# A nanobody against a Bacteroidota DUF306 protein

The starting design is a 112-residue nanobody that lays its CDRs and part of its framework against a helical stretch and nearby loops of a DUF306 domain-containing protein from Bacteroidota. All structures and binding outcomes here are computed, not measured.

Target: MKQRNNYLLLVLTIILFASCTNKETRTIAGNWEVLTVNDLSSFEYPADFFINLETMKIVGFSGCNRFFGSIKTLDNSLVFDKMGGTRKACPDMTSENLFLMAMQEVKSFSFNNENLQLLNENNEVLITLKSIAEEEEEE

Starting nanobody, numbered sequentially along the chain: EVQLVESGGGLVQAGGSLRLSCVASGITVSENALAWYRQPPGNERDWVATIYKIMSAYADSVKGRFTVSRDNAKNTLYLQMNSLEPEDTATYYCWDNKNKIWGQGTLVTVSS

Predicted complex (target, then binder):
Amino acid sequence: MKQRNNYLLLVLTIILFASCTNKETRTIAGNWEVLTVNDLSSFEYPADFFINLETMKIVGFSGCNRFFGSIKTLDNSLVFDKMGGTRKACPDMTSENLFLMAMQEVKSFSFNNENLQLLNENNEVLITLKSIAEEEEEE
Amino acid sequence: EVQLVESGGGLVQAGGSLRLSCVASGITVSENALAWYRQPPGNERDWVATIYKIMSAYADSVKGRFTVSRDNAKNTLYLQMNSLEPEDTATYYCWDNKNKIWGQGTLVTVSS
């Protein structure tokens, strides 16, 4: 009788391991937090944004202001255009400037491990991003 | 240790020009994002211009009149101010974004 219980525990263990091996497809859609802009990582208020591939829109926070824009993407190409936003003045405008300057130069993207990298026309990294989980906001 | 030392401020008539300098030590100006800010008398500090690599950005109020630049050999940041107006009267500060360091400031007074 003890050996049947041991086999049941082994079968349950195998099933649990098989369930843990499922992987999700990586996409540029979703919420992202800026880790670096051209190797700069000293941000009091890091930028973050949401990419919506159904509407081809981006909206977010650029360090001081809210911003929005349009997306064009095919395969690994990525371009932001029609960028606009609020015009609030903050004590630190420099970090927001650097982020928005870099966004205008983006031509493509790649993934490095779990981070998203936005690249210029020479395939140099302009912006490194980490995925952030969606929050439960409302019912 | 990062240090930024501004100079070149003074009294100038409206329509005139000045060039401010910010000599840096402890950083390399060609590799760092640097900015100019100004504080008008009795007011908050306002952003003026940012330079990083070959890119620069300007506040709307100074666009077309001010130019930010640098000399890598002298490790120095510049602000060329042309067509000065009385509203440009302020203490001007150099800012190193990476290390969050201000210079001591240099006073610019524009008389009408």

Target T94 sits among binder A35, Y37, T50, W95 and N97. Further along the helix, binder A33 and Y52 meet target L98, and binder M55 lies against target M101 and E105. Binder D60 and K100 form salt bridges with target R87 and D92, respectively. This design is our first reference, meaning the best so far, on which each new design is built.

1. Y52F+W95A alters two aromatics: Y52 in CDR2 rests on target N38, L40 and L98, and W95 in CDR3 on target T94. The variant is predicted to be a far worse binder than the reference, and it has no reliable placement. Losing the large indole beside T94 is a plausible cause, but the missing tyrosine hydroxyl could also matter.

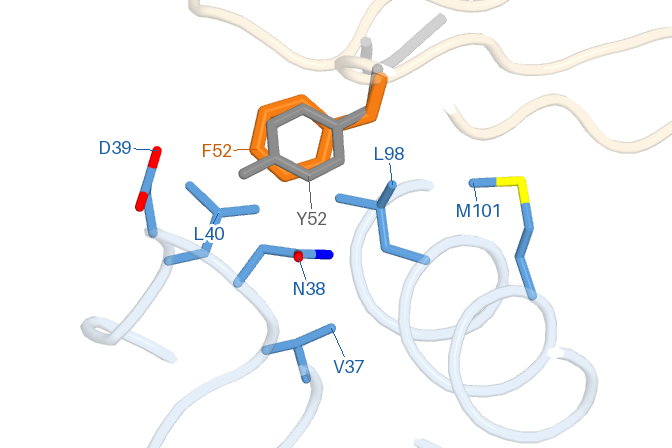
Y52F near target N38, L40, L98 and M101, with the old side chain gray, the new one orange and target residues blue. Throughout, dashed lines are the polar contacts of just the one model drawn; the text follows the consensus of the predictions, so the two can differ.

2. Y52N+K53E replaces the same tyrosine and its neighbour, which grazes target N38. This one is dropped, as modelled binding is far worse. No convincing pose emerges. Asparagine offers less packing surface and glutamate reverses a charge, so either could be responsible.

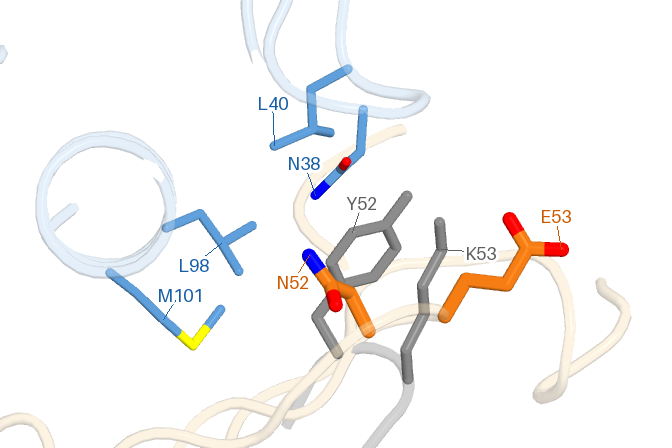
Y52N+K53E with target N38, L40, L98 and M101.

3. K53D changes only that lysine at the edge of target N38. Predicted binding strength is far lower than for the reference, and the docking becomes uncertain. Target E105 is nearby and may repel an acid here.

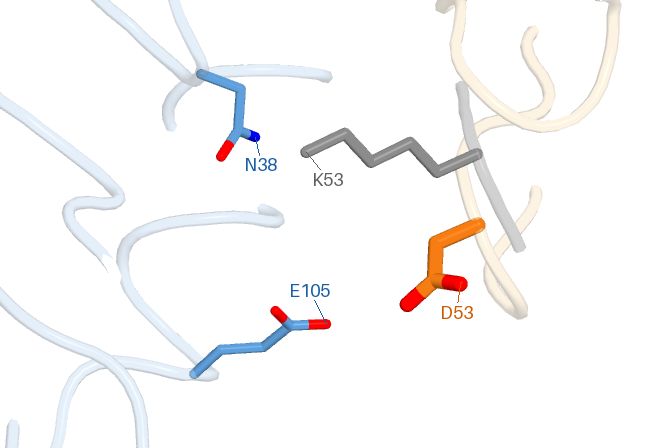
K53D with target N38 and E105.

4. A35R+T50W enlarges two residues that touch target T94, one in CDR1 and one in CDR2; T50 also hydrogen-bonds to target N97. The computed result is a large loss relative to the reference. The complex is no longer well defined, probably because there is too little room against the helix for such bulk.

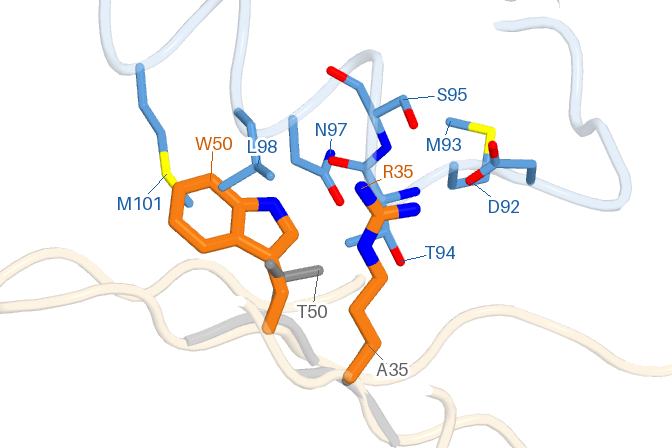
A35R+T50W laid onto the earlier pose, near target T94, N97 and L98.

5. T50I+S56I swaps two CDR2 hydroxyl residues for isoleucine: T50, the partner of target N97, and S56, which brushes target M101. The mutant is expected to bind far less avidly than the reference. Its position is unresolved. Isoleucine cannot keep the threonine's hydrogen bond, though the two replacements are not separated here.

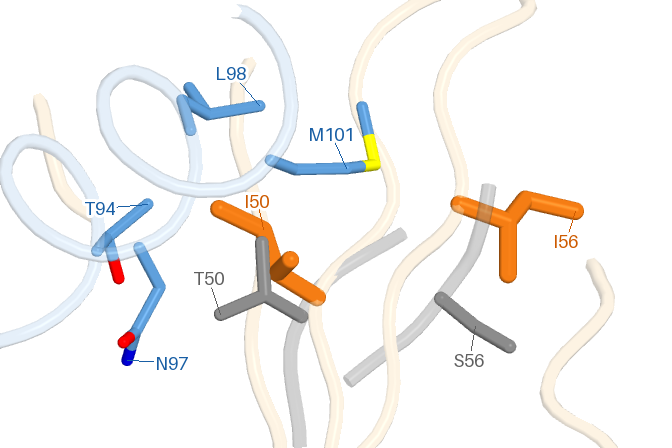
T50I+S56I with target T94, N97, L98 and M101.

6. A35G removes the methyl group that meets target T94. The prediction is a much poorer binder than the reference, without a trustworthy pose. That methyl may complete a snug fit, or glycine may loosen the nanobody's own backbone.

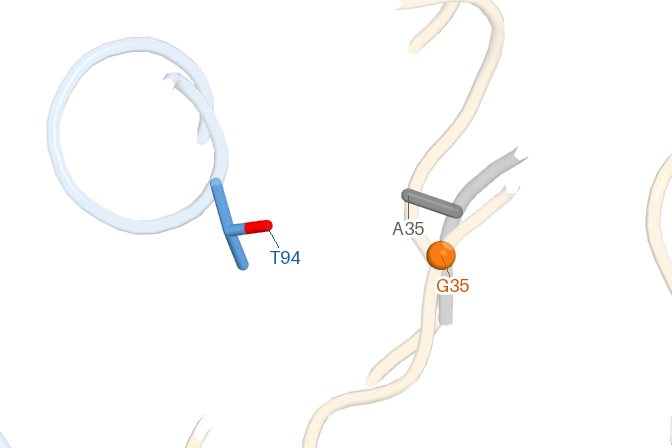
A35G beside target T94.

7. A35T+T50L modestly enlarges the pair facing target T94 and N97. It is discarded, with far weaker predicted binding. The model cannot settle on a complex; crowding at 35 and loss of the hydroxyl at 50 are both reasonable suspects.

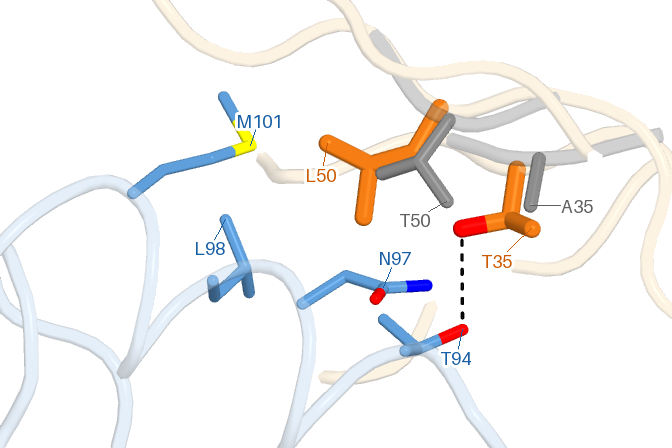
A35T+T50L with target T94, N97, L98 and M101.

8. K98I replaces a CDR3 lysine that has no consistent partner on the target. Modelled binding seems about level with the reference, which stays unchanged. The isoleucine leans on target L40, but this hydrophobic contact apparently brings little net benefit.

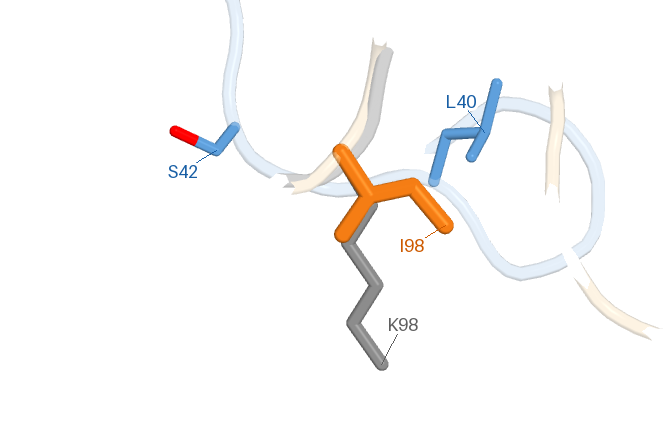
K98I with target L40 and S42.

9. N97D puts a charge on the CDR3 asparagine that contacts target T94 and hydrogen-bonds to target S95. The result is a large predicted loss, and the binding mode becomes unclear. Aspartate keeps the shape but lacks the amide donor, and it may also be repelled by target D92.

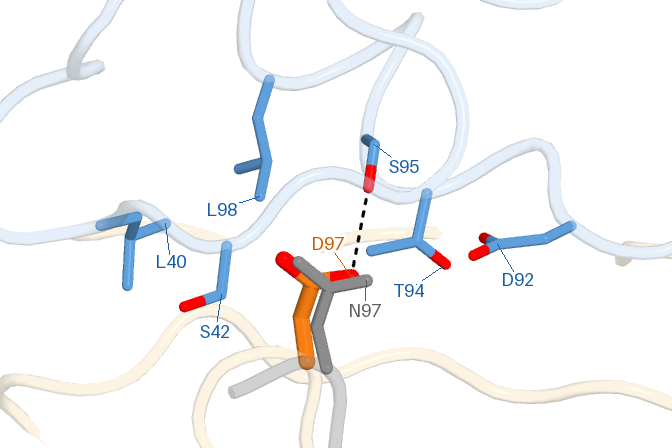
Binder N97D with target D92, T94, S95 and L98.

10. K98Y places an aromatic ring at the unengaged CDR3 lysine. The mutant is expected to bind less avidly than the reference. Tyrosine finds no lasting contact either, so the contacts do not explain the decline.

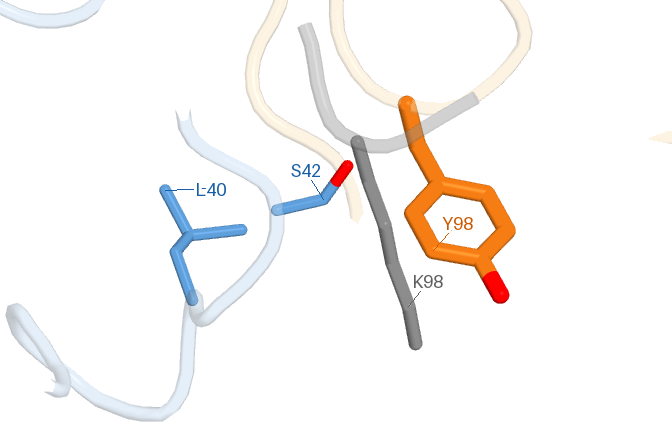
K98Y with target L40 and S42.

11. K98R exchanges the same free lysine for another positive residue. The variant is predicted to be a better binder and becomes the reference. R98 forms a salt bridge with target D39, which its longer reach and broad guanidinium group probably make easier. In this model, binder K53 also pairs with target E105.

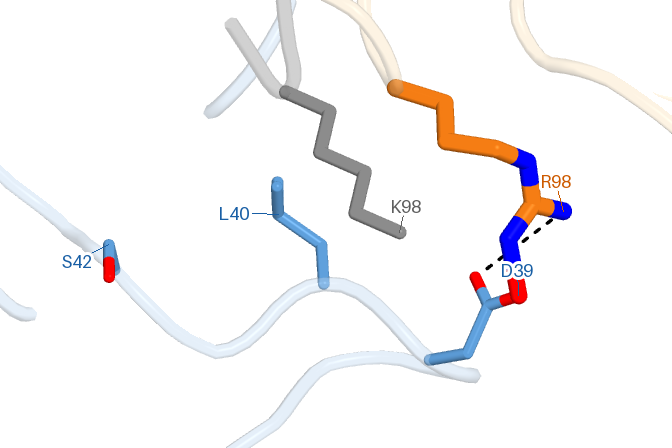
K98R with target D39, L40 and S42.

12. S56L+R98S changes the serine skirting target M101 and the arginine paired with target D39. We drop it, since computed binding is far worse. L56 still only skims M101, S98 just reaches target L40, and both the D39 bridge and the one from binder K53 to target E105 disappear. Those lost charge pairs are a likely cause, although leucine may contribute.

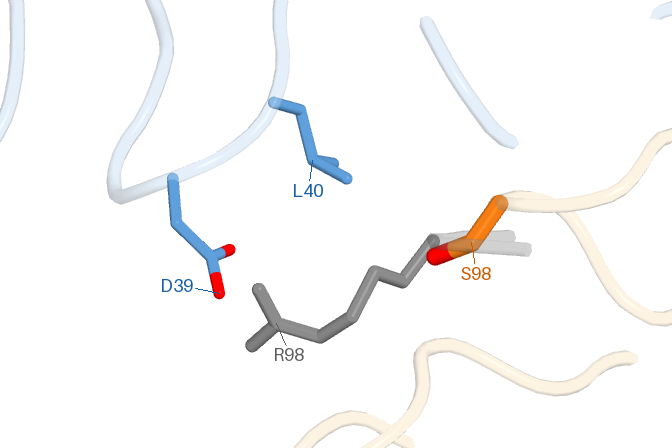
R98S with target D39 and L40.

13. Y52W+S56R replaces the tyrosine, now hydrogen-bonded to target N38 and lying against it and L98, along with the serine near target M101. Predicted binding strength is higher than for the reference, so both replacements are carried forward with R98. W52 spans target N38, L98, M101 and A102, whereas R56 hardly meets M101, and binder W47 loses its hydrogen bond to target N97. Wider coverage of the helix by the indole is an attractive explanation, but neither replacement is tested alone.

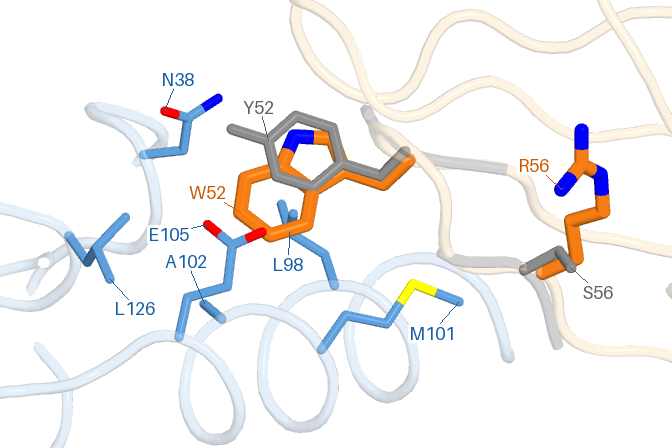
Y52W+S56R with target N38, L98, M101, A102 and E105.

14. W52M puts a flexible chain in place of the indole covering target N38, L98, M101 and A102. The calculation gives a large loss against the new reference, with no dependable pose. Hydrophobicity alone seems insufficient, and the patch probably needs a broad, rigid ring.

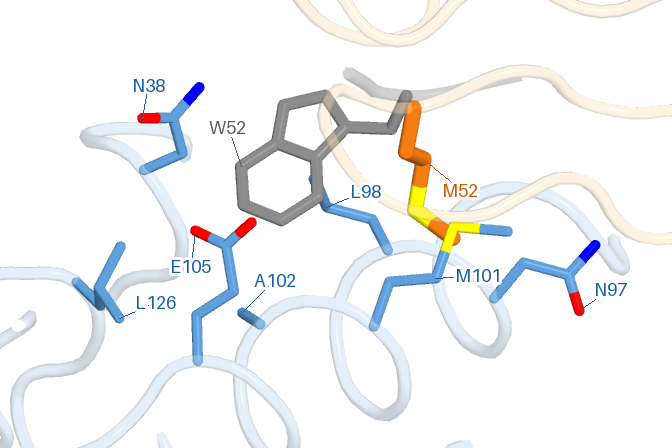
W52M laid onto the earlier pose, near target N38, L98, M101 and A102.

15. A57V enlarges a CDR2 alanine in faint contact with target N97 and M101. The mutant is expected to bind far less avidly than the reference. It cannot be placed with confidence, which suggests too little clearance for a branched side chain.

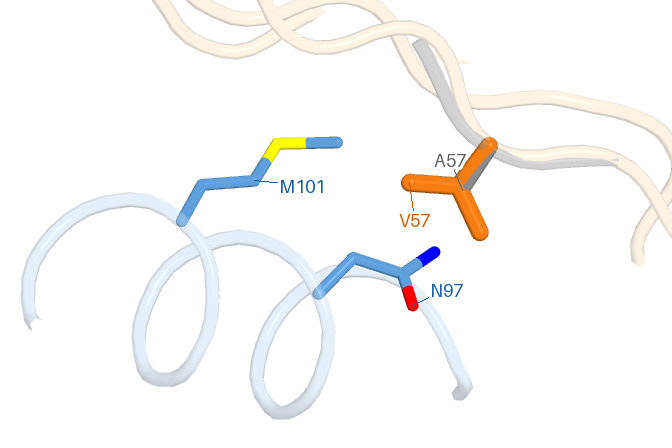
A57V laid onto the earlier pose, beside target N97 and M101.

16. K53G removes the lysine bridging to target E105. The variant is modelled as a far worse binder than the reference. Glycine holds no contact, although binder N97 gains packing against target L98 and binder R98 regains the bridge to target D39, absent in the current reference. These apparently fail to offset the lost charge pair or a more flexible CDR2.

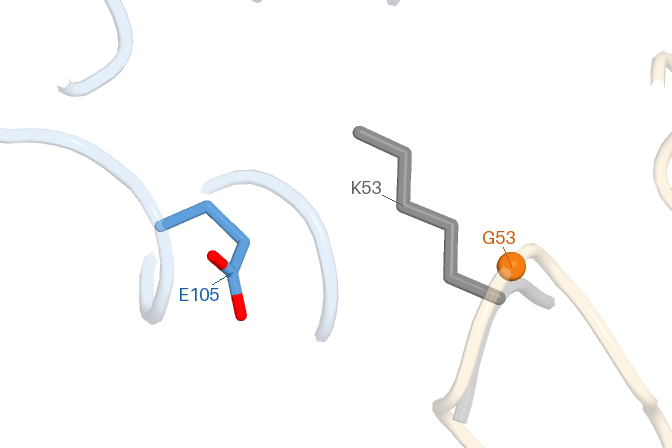
K53G beside target E105.

17. T50Y+M55Y introduces tyrosines at the threonine bonded to target N97 and the CDR2 methionine lying on target M101 and E105. It is set aside, with far worse predicted binding and no well-supported arrangement. A ring at 50 may clash with the helix, but the effect at 55 cannot be separated.

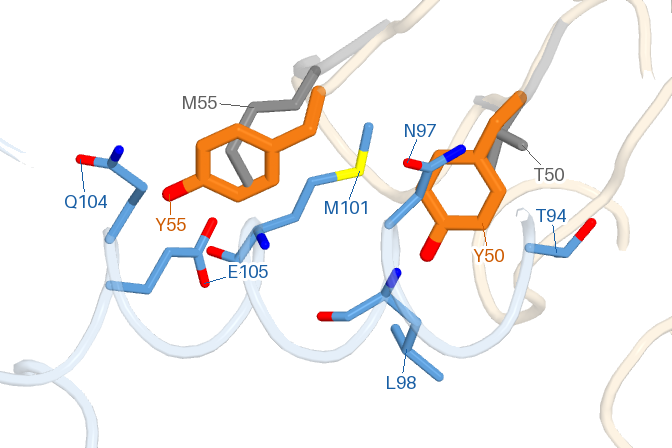
T50Y+M55Y laid onto the earlier pose, near target T94, N97, M101 and E105.

18. A35S+R56T changes the alanine against target T94 and the arginine at the fringe of target M101. Computed binding strength is far lower than for the reference, and the pose is again uncertain. A hydroxyl may suit the close fit at 35 poorly, or R56 may matter more than its slight contact suggests.

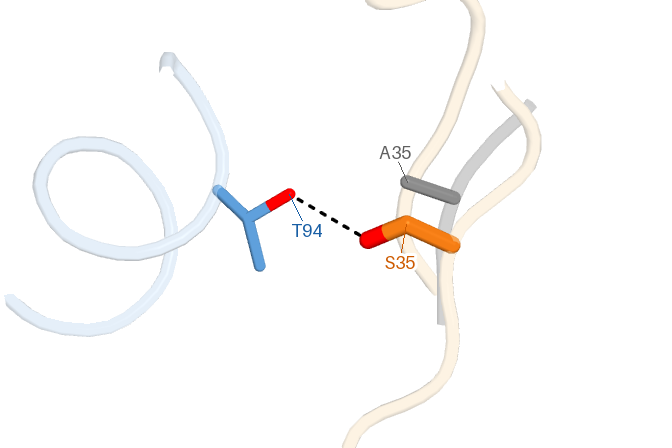
A35S beside target T94.

The best design overall is design 13, which carries Y52W+S56R+K98R. It has a confidently modelled interface and is predicted to bind far better than the start.

Final nanobody: EVQLVESGGGLVQAGGSLRLSCVASGITVSENALAWYRQPPGNERDWVATIWKIMRAYADSVKGRFTVSRDNAKNTLYLQMNSLEPEDTATYYCWDNRNKIWGQGTLVTVSS

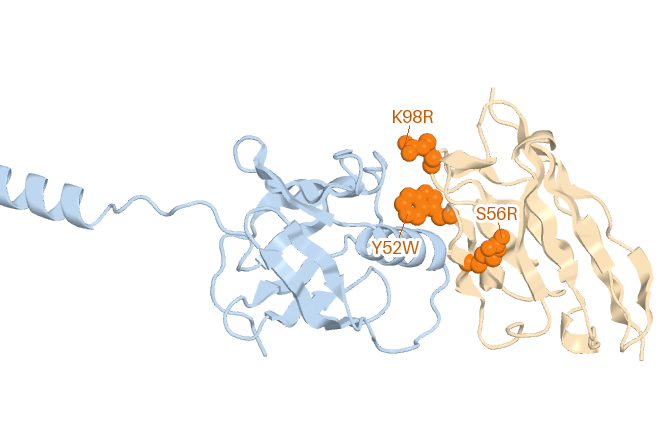
The whole final complex, with the target pale blue, the binder pale orange and side chains that differ from the start as orange spheres.

The predictions favor keeping the close fit around target T94. On the binder, that means alanine at 35, tryptophan at 95, Y37 hydrogen-bonding to target T94 and the M93 and T94 backbone, and a neutral asparagine at 97 for target S95. Alongside, they favor small T50 for its hydrogen bond to target N97, and alanine at 57. The evidence for binder T50 and W95 comes only from paired replacements.

Further along the helix, the preferred binder covers target L98, M101 and A102 with tryptophan at 52, accompanied by M55 and R56. It also offers lysine at 53 to target E105, and arginine at 98 to the target loop, where it meets D39 or, in the final model, the N38 backbone. The predictions argue against acids at binder 53 or 97, glycine at 35 or 53, a non-aromatic residue at 52, tyrosine at 98, and added bulk at 35, 50 or 57.